Redesigning a minibinder for a Verrucomicrobiales heme-binding protein

The target is a heme-binding protein from Verrucomicrobiales, or possibly one domain of it: MKYLLIIPFLFWAGLAHGEENKNQFKVAERTFEVPSSWKVEKPSSRMRKAQYKNGKAEIVVFYFGAGSGGSVEANVDRWIGQFKEPKEKLSTKVEKVEVKKSKITTVSAKGTYMSGSPFGQKVPMPNYAMRAAIIECEGGPIFIKMTGPIDEVLSSAKSFDKAVRSGL

The starting design is a helical minibinder of 85 residues: GMTIKEKLIDALEDKIIEVIKKQGVNPEEMANMLIELLKIIEKLSDELLEELLIKLKSKKGITAREIWDIVMEFKRRSEEEKEEE

Predicted complex (target, then binder):
Amino acid sequence: MKYLLIIPFLFWAGLAHGEENKNQFKVAERTFEVPSSWKVEKPSSRMRKAQYKNGKAEIVVFYFGAGSGGSVEANVDRWIGQFKEPKEKLSTKVEKVEVKKSKITTVSAKGTYMSGSPFGQKVPMPNYAMRAAIIECEGGPIFIKMTGPIDEVLSSAKSFDKAVRSGL
Amino acid sequence: GMTIKEKLIDALEDKIIEVIKKQGVNPEEMANMLIELLKIIEKLSDELLEELLIKLKSKKGITAREIWDIVMEFKRRSEEEKEEE
């Protein structure tokens, strides 16, 4: 009797609505479709608009409105600077495409990723990769960043790019 | 109405968004900082939360470092109060 016989019903109802939300996120009045393999995580604040895990890779979405976050080039340089190795020794790639009316800048890097907050202690993560995108759109840029072990990030690159383009 | 904790979280997020907009800092780094700060705030007494809210609201043009240092001060005060019990 104390095992809440209603739990299966409430879980089923919440799961049905949660599954629709699990396969997409909404930001800047756009809806993005994500792979079903991306496990939803609760965003810790309104600054993280969505958060996922895919294996050991983490995917996070940020959005701060118009005029936020500095130039695309500054953010690319800063993301590359999150790796311990000098830029000259990193395997980096910056790709720019235009999809409909939106410019997408995609940054890839591999190395020792320095994880943590800007003022706290950082944790070196060797053999990590990053694939991150900046979507320039009306209302301000959308930032989507995937980090994780190299093999998991590389194997997820196509699905990451598809998710990034799905809201355009 | 909103609880003191909810008011503080809103105020903190507004300050951090302002920093992102005006100081050219990386949005992800600020979100990571905020996550750490929210963990601390969850453990503060209502009295400390109210004092922290007043202090944050009184500061204009606050930097990301200043936000961090203020919250760390309140974390230390909270830990000292529990040890004195």

The target's site combines aromatic strand residues (F62, F143), a helix (N75, R78, W79, Q82) and loops spanning S44 to R48, F64 to G69 and G116 to K122. All structures and binding effects here are computed, not measured. Each round makes one or more substitutions in the best binder so far, called the working design.

1. Does E28I give the target a stronger partner than the starting design? No, the prediction is an equivalent one. On binder helix 2, E28 lies against target F62 and forms a salt bridge with target K145. Isoleucine instead meets target F64, R78 and F143, so new packing may offset the lost charge pair. The starting design stays.

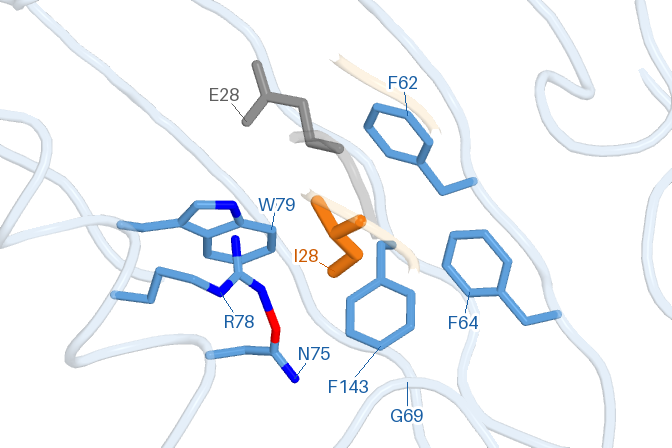
E28I is shown with the old side chain in gray, the new one in orange and target residues, including F62, F64, R78 and F143, in blue. Here and below, any dashes link polar atoms that lie close in one sampled model; some don't hold up in repeat predictions, and the text doesn't count them.

2. Does I16F + K21V + E28L improve the fit to the target? No, predicted binding worsens. Beforehand, I16 on binder helix 1 rests on target M47, K21 grazes target F64 and G67, and E28 pairs with target K145. The variant cannot be placed reliably, so its contacts cannot explain the loss. It is set aside.

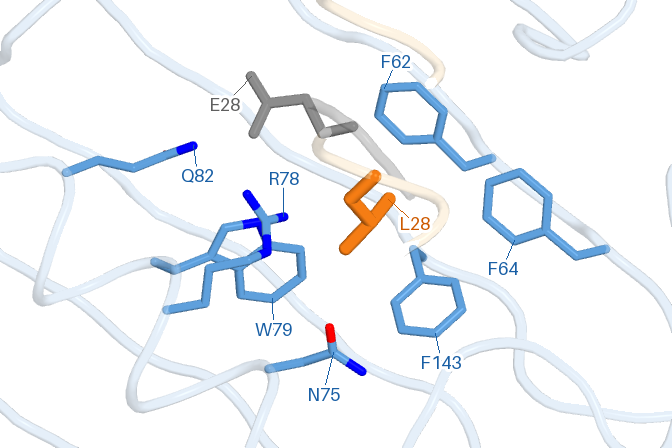
E28L is shown among target F62, F64, R78, W79 and F143.

3. Is binding worse or better with R65K? Neither; it is predicted to be about unchanged. Arginine and lysine are both long and positively charged, and either one leans on target F119 from binder helix 4. The working design keeps R65.

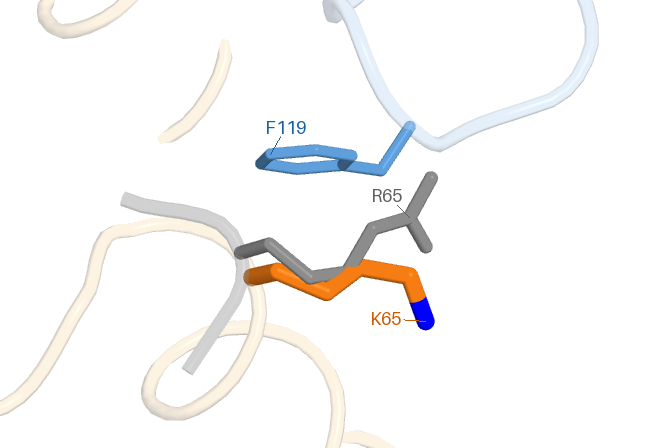
R65K is shown beside target F119.

4. Is the W68Y variant likely to gain or lose affinity? It is predicted to gain. On binder helix 4, tryptophan contacts target F119 and G120, while tyrosine keeps only F119. Elsewhere, target R78 gains a hydrogen bond from binder N26 and a salt bridge from binder E28, so the smaller ring may let the binder settle better. Y68 joins the working design.

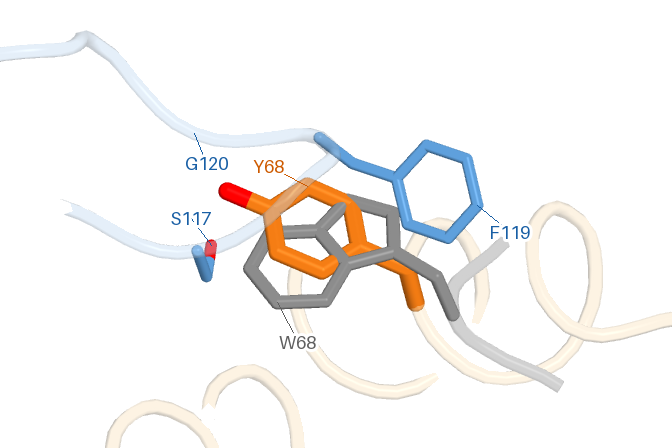
W68Y is shown with target S117, F119 and G120.

5. What is the binding outcome of P27K + I35D + E36D? A large predicted improvement. All three lie on binder helix 2. Where proline met target F64 and G69, K27 lies along target F62, F64 and F143 and hydrogen-bonds to target N75, despite the nearby positive charge of target R78. D35 replaces nonpolar packing with a hydrogen bond to target S44 and a salt bridge to target R48, plausibly a better match for that polar patch. D36 retains the hydrogen bond to target S117, and binder I17 now reaches target M47 and F64. The credit cannot be divided, and all three substitutions carry forward.

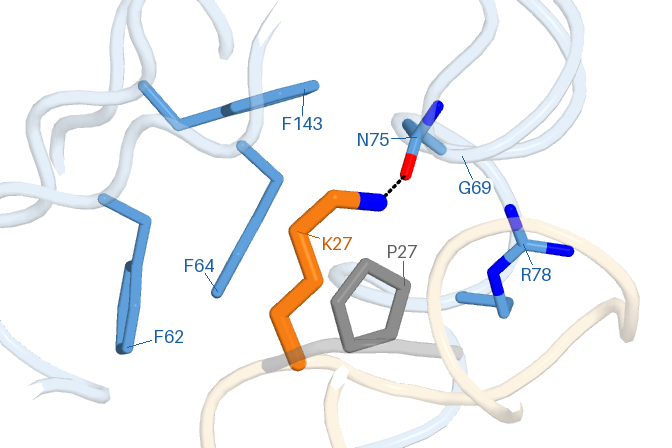
P27K is shown with target F62, F64, N75, R78 and F143.

6. Does E29D make a stronger partner than the working design? No, a weaker one is predicted. On binder helix 2, the shorter acid still touches target P118, but its salt bridge moves from target K122 to R78. Binder I17 also leaves target M47 and F64, suggesting that the new pairing comes at the expense of helix 1 packing. E29 stays.

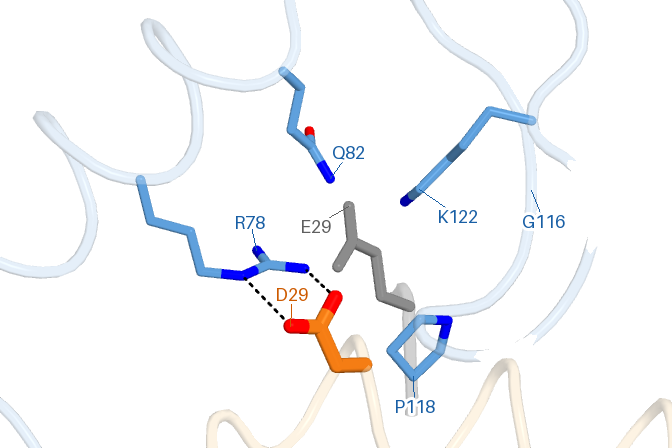
E29D is shown with target R78, P118 and K122.

7. Does I17V + L38V improve complementarity at the interface? No, modelled binding becomes far worse. Binder I17 sat against target M47 and F64, whereas valine hardly reaches M47. Binder position 38, on helix 2, only brushes the target around S44 with either residue. The binder shifts, perhaps because the smaller side chains no longer fill the space, though neither is tested alone. Both are dropped.

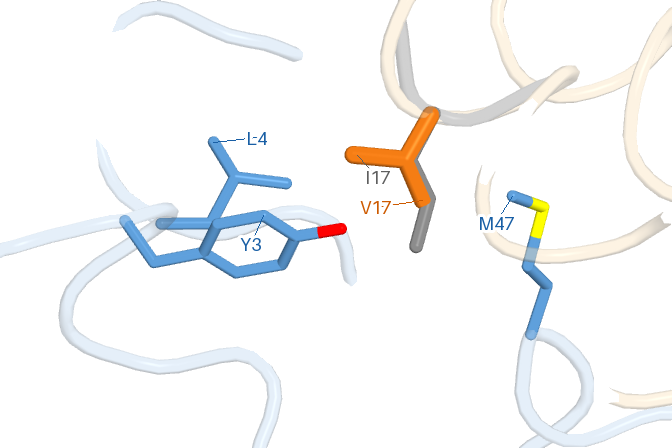
I17V is shown with target Y3, L4 and M47, with the old binder laid onto the new pose.

8. Is binding worse or better with G24N + Y68G? Far worse, by prediction. G24, in a binder loop, made only glancing contact with target R78, while Y68 rested on target F119. Glycine removes that ring and tends to destabilize helices, which could matter, but the variant has no dependable bound structure and G24N may contribute. Neither is kept.

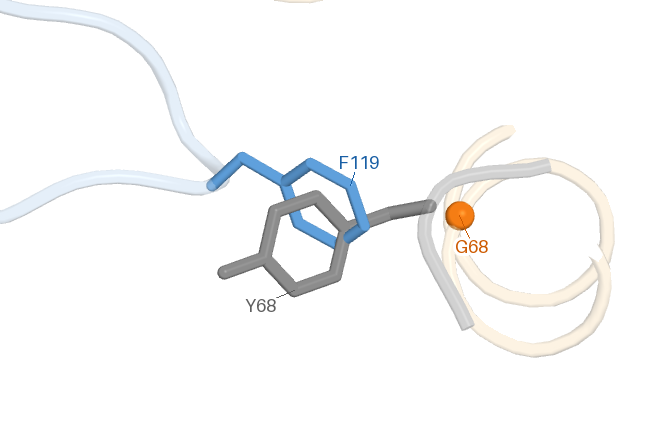
Y68G is shown beside target F119.

9. Is K7E + K27P + D35A likely to gain or lose affinity? It is expected to lose. Binder position 7, on helix 1, has no lasting target contact either way. Proline meets target F64 and G69 but gives up lysine's contacts with target F62, F143 and N75. Alanine cannot make aspartate's polar bonds to target S44 and R48. The result fits a useful role for binder K27, D35 or both, and the working design stands.

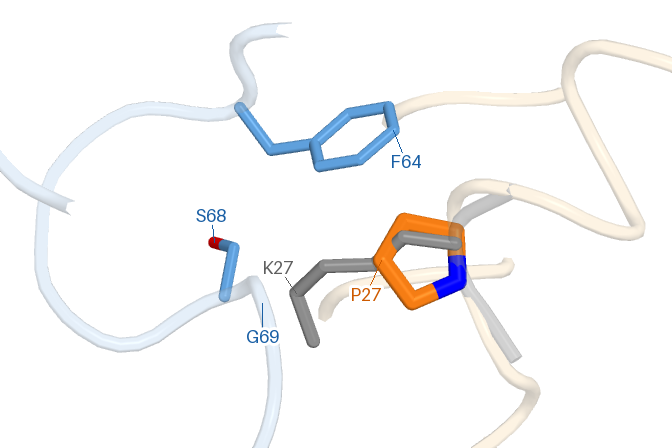
K27P is shown with target F64, S68 and G69, with the old binder superimposed on the new pose.

10. What happens to binding with D10Y + D36E + A64M? A large reduction is predicted. On binder helix 1, D10 holds target R46 through a salt bridge and a backbone hydrogen bond, while tyrosine scarcely meets it. Binder E36 still bonds to target S117, and M64, like alanine, contacts target F119. Lost charge pairing or added bulk could be responsible. None is adopted.

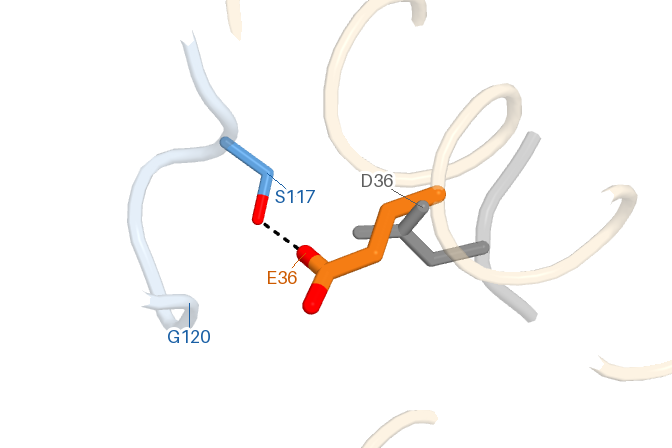
D36E is shown with target S117 and G120.

11. Would D10L + E29D + N32F give the target a stronger partner? No, a far weaker one is predicted. Leucine loses the bonds to target R46, and D29 again trades target K122 for R78. On binder helix 2, F32 still touches target G116 but forfeits asparagine's hydrogen bonds to that residue's backbone and to target R48. E29D is unfavorable alone, and the other polar losses may add to the cost. All three are discarded.

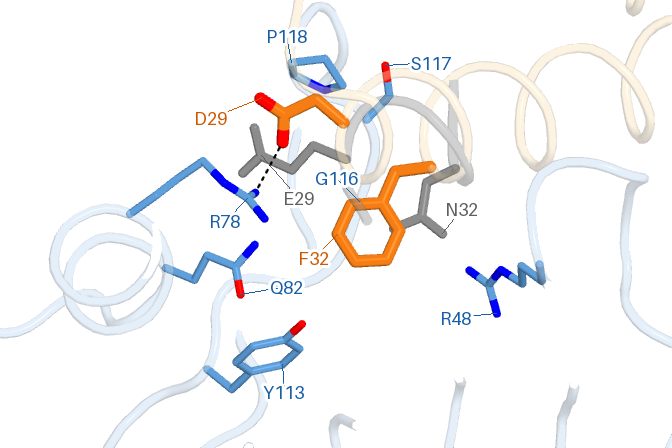
N32F + E29D is shown with target R48, R78, G116 and P118.

12. Does N26Q + K27P + A64L make the surfaces fit better? No, computed binding worsens greatly. Binder loop residue N26 hydrogen-bonds to target Q82, whereas glutamine lies against target R78. Proline keeps the aromatic contacts this time but cannot bond to target N75, and L64 remains on target F119. Lost hydrogen bonds may matter, although a bulkier residue at binder position 64 is again a possible cause. The working design is unchanged.

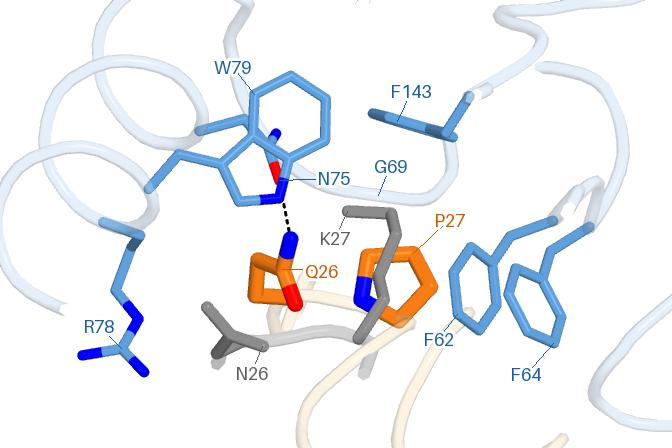
K27P + N26Q is shown with target F62, F64, N75, R78 and F143.

13. Is binding worse or better with E13K? It is predicted to be far worse. On binder helix 1, E13 nestles against target S45, R46 and M47, engaging both the charge and the backbone of R46. Lysine holds no stable contact, the binder shifts, and binder D14 loses its own salt bridge to target R46. Repulsion between lysine and that arginine is a likely cause. E13 stays.

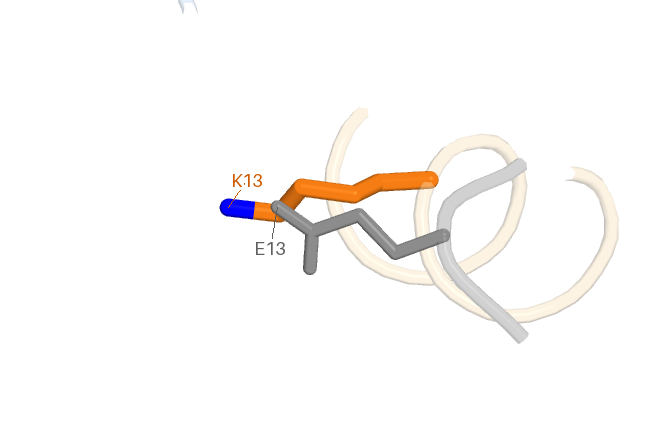
E13K is shown with the old binder laid onto the new pose and no target residue near enough to draw.

14. Is D10E + E28Q + E29Y likely to gain or lose affinity? A gain is predicted. Binder E10 only skims target R46, which aspartate held. Q28 stays on target F62 but loses the bonds to target Y113 and K145. Y29 exchanges the salt bridge to target K122 for packing across target Q82, G116, S117 and K122, plus a hydrogen bond to the backbone of target M114. Those salt bridges appear replaceable, though no substitution is isolated here. All three enter the working design.

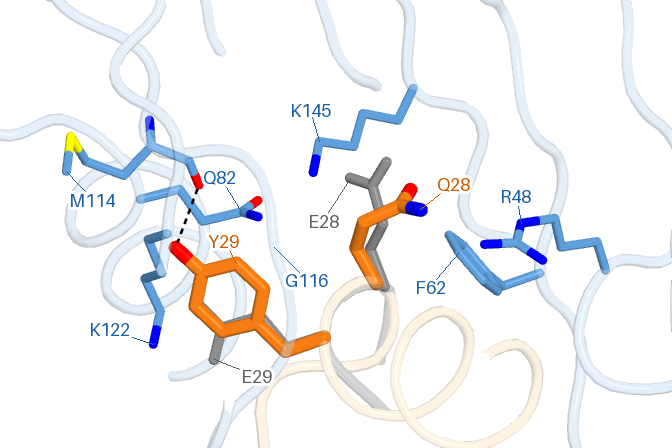
E29Y + E28Q is shown with target F62, Q82, M114, K122 and K145.

15. What is the binding outcome of K27N + E85Q? A predicted improvement. Binder N27 keeps target F62 and F64, leaves target N75 and F143, and both touches and hydrogen-bonds to target W79. It also removes a positive charge near target R78, while the backbones of binder I20 and target G69 form a hydrogen bond. The binder's last residue makes no regular target contact in either form, so K27N is the likelier, though unproven, cause. Both carry forward.

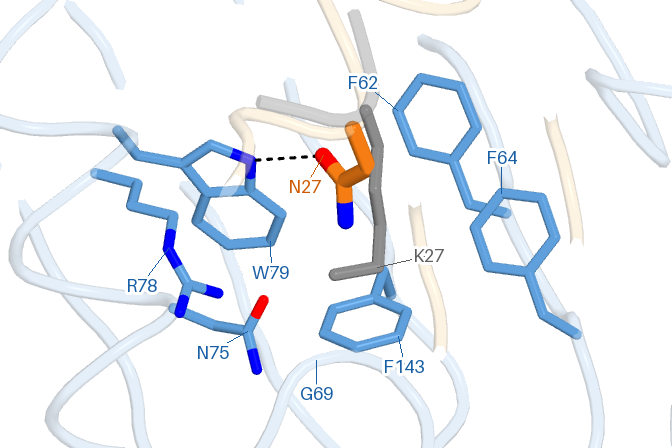
K27N is shown with target F62, F64, R78 and W79.

16. Does Y29D + D35A offer the target a stronger partner? No, the prediction is a far weaker one. Binder D29 pairs with target R78 and keeps target P118, but loses tyrosine's wider packing and its bond to target M114. A35 touches target R48 without the salt bridge or the bond to target S44. The binder shifts, and its I17 and I20 leave target F64. Either substitution could contribute, and neither is kept.

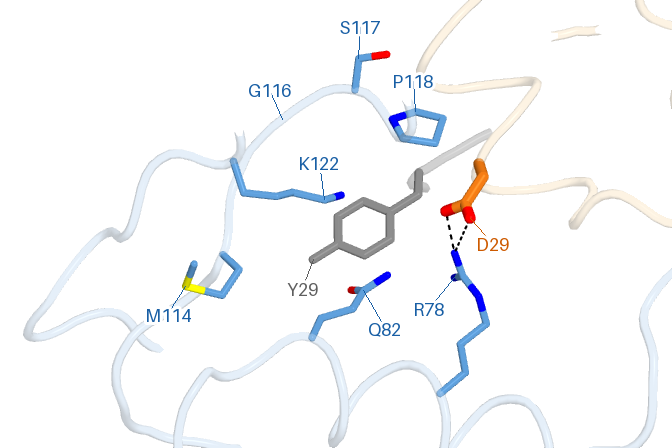
Y29D is shown with target R78, Q82, M114, P118 and K122.

17. Does E13Q improve complementarity with the target? No, predicted binding is essentially unchanged. Glutamine preserves the packing against target S45 and R46 and the hydrogen bond to the R46 backbone. Its salt bridge is gone, but binder E10 now forms one with target R46, which may compensate. The working design keeps E13.

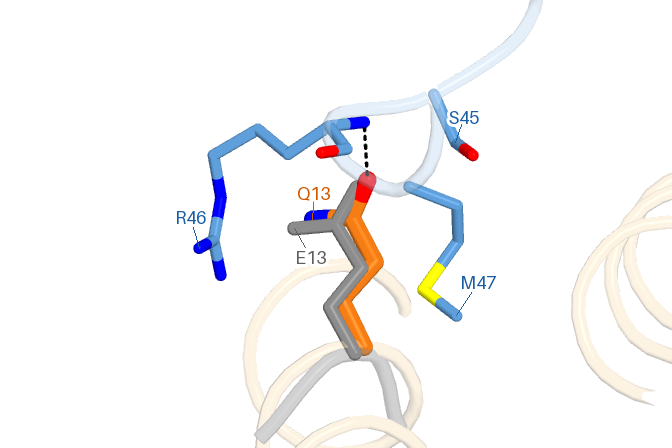
E13Q is shown with target S45, R46 and M47.

18. Is binding worse or better with Y29E? Neither; it is expected to hold. Glutamate gives up tyrosine's broad packing and its bond to target M114, but stays on target P118 and restores the salt bridge to target K122. The two arrangements seem comparable here, which cautions against crediting round 14 to tyrosine alone. Y29 stays.

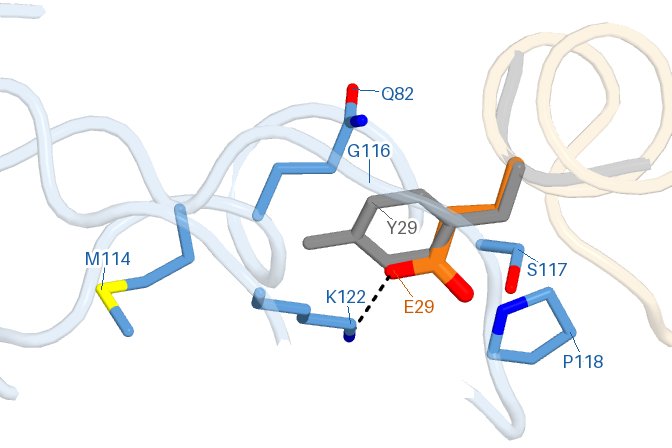
Y29E is shown with target Q82, M114, P118 and K122.

The best design is the one from round 15, predicted to bind far better than the start: GMTIKEKLIEALEDKIIEVIKKQGVNNQYMANMLDDLLKIIEKLSDELLEELLIKLKSKKGITAREIYDIVMEFKRRSEEEKEEQ

Relative to the start, it carries D10E + P27N + E28Q + E29Y + I35D + E36D + W68Y + E85Q, and its interface is modelled with confidence.

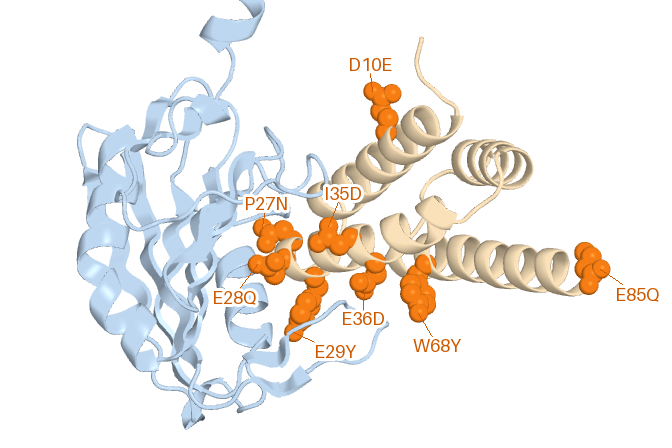
The final complex is shown with the target in pale blue, the binder in pale orange and the side chains that differ from the start as orange spheres.

What does this target want from a binder? On helix 1, the predictions favor acidic residues around target R46, with glutamate or glutamine at binder position 13 to bond to its backbone. Isoleucines at binder positions 16, 17 and 20 cover the hydrophobic patch of target M47 and F64.

In and just before helix 2, they favor hydrogen-bonding side chains: N26 by target R78 and Q82, N27 at target W79, N32 at target R48 and G116, and D35 at target S44 and R48. These preferences rest on combined substitutions. Binder position 28 appears not to need a charge, while position 29 takes tyrosine or glutamate, both long enough to reach target K122. On helix 4, facing target F119, tyrosine is favored over tryptophan at position 68, and arginine or lysine serves at 65.

The predictions argue most directly against lysine at binder position 13 and aspartate at 29. With less certainty, since other changes came along, they also disfavor a smaller residue at 17, glycine at 68, bulk at 64, and replacing the polar contacts at 10, 27, 32 or 35 with largely nonpolar side chains.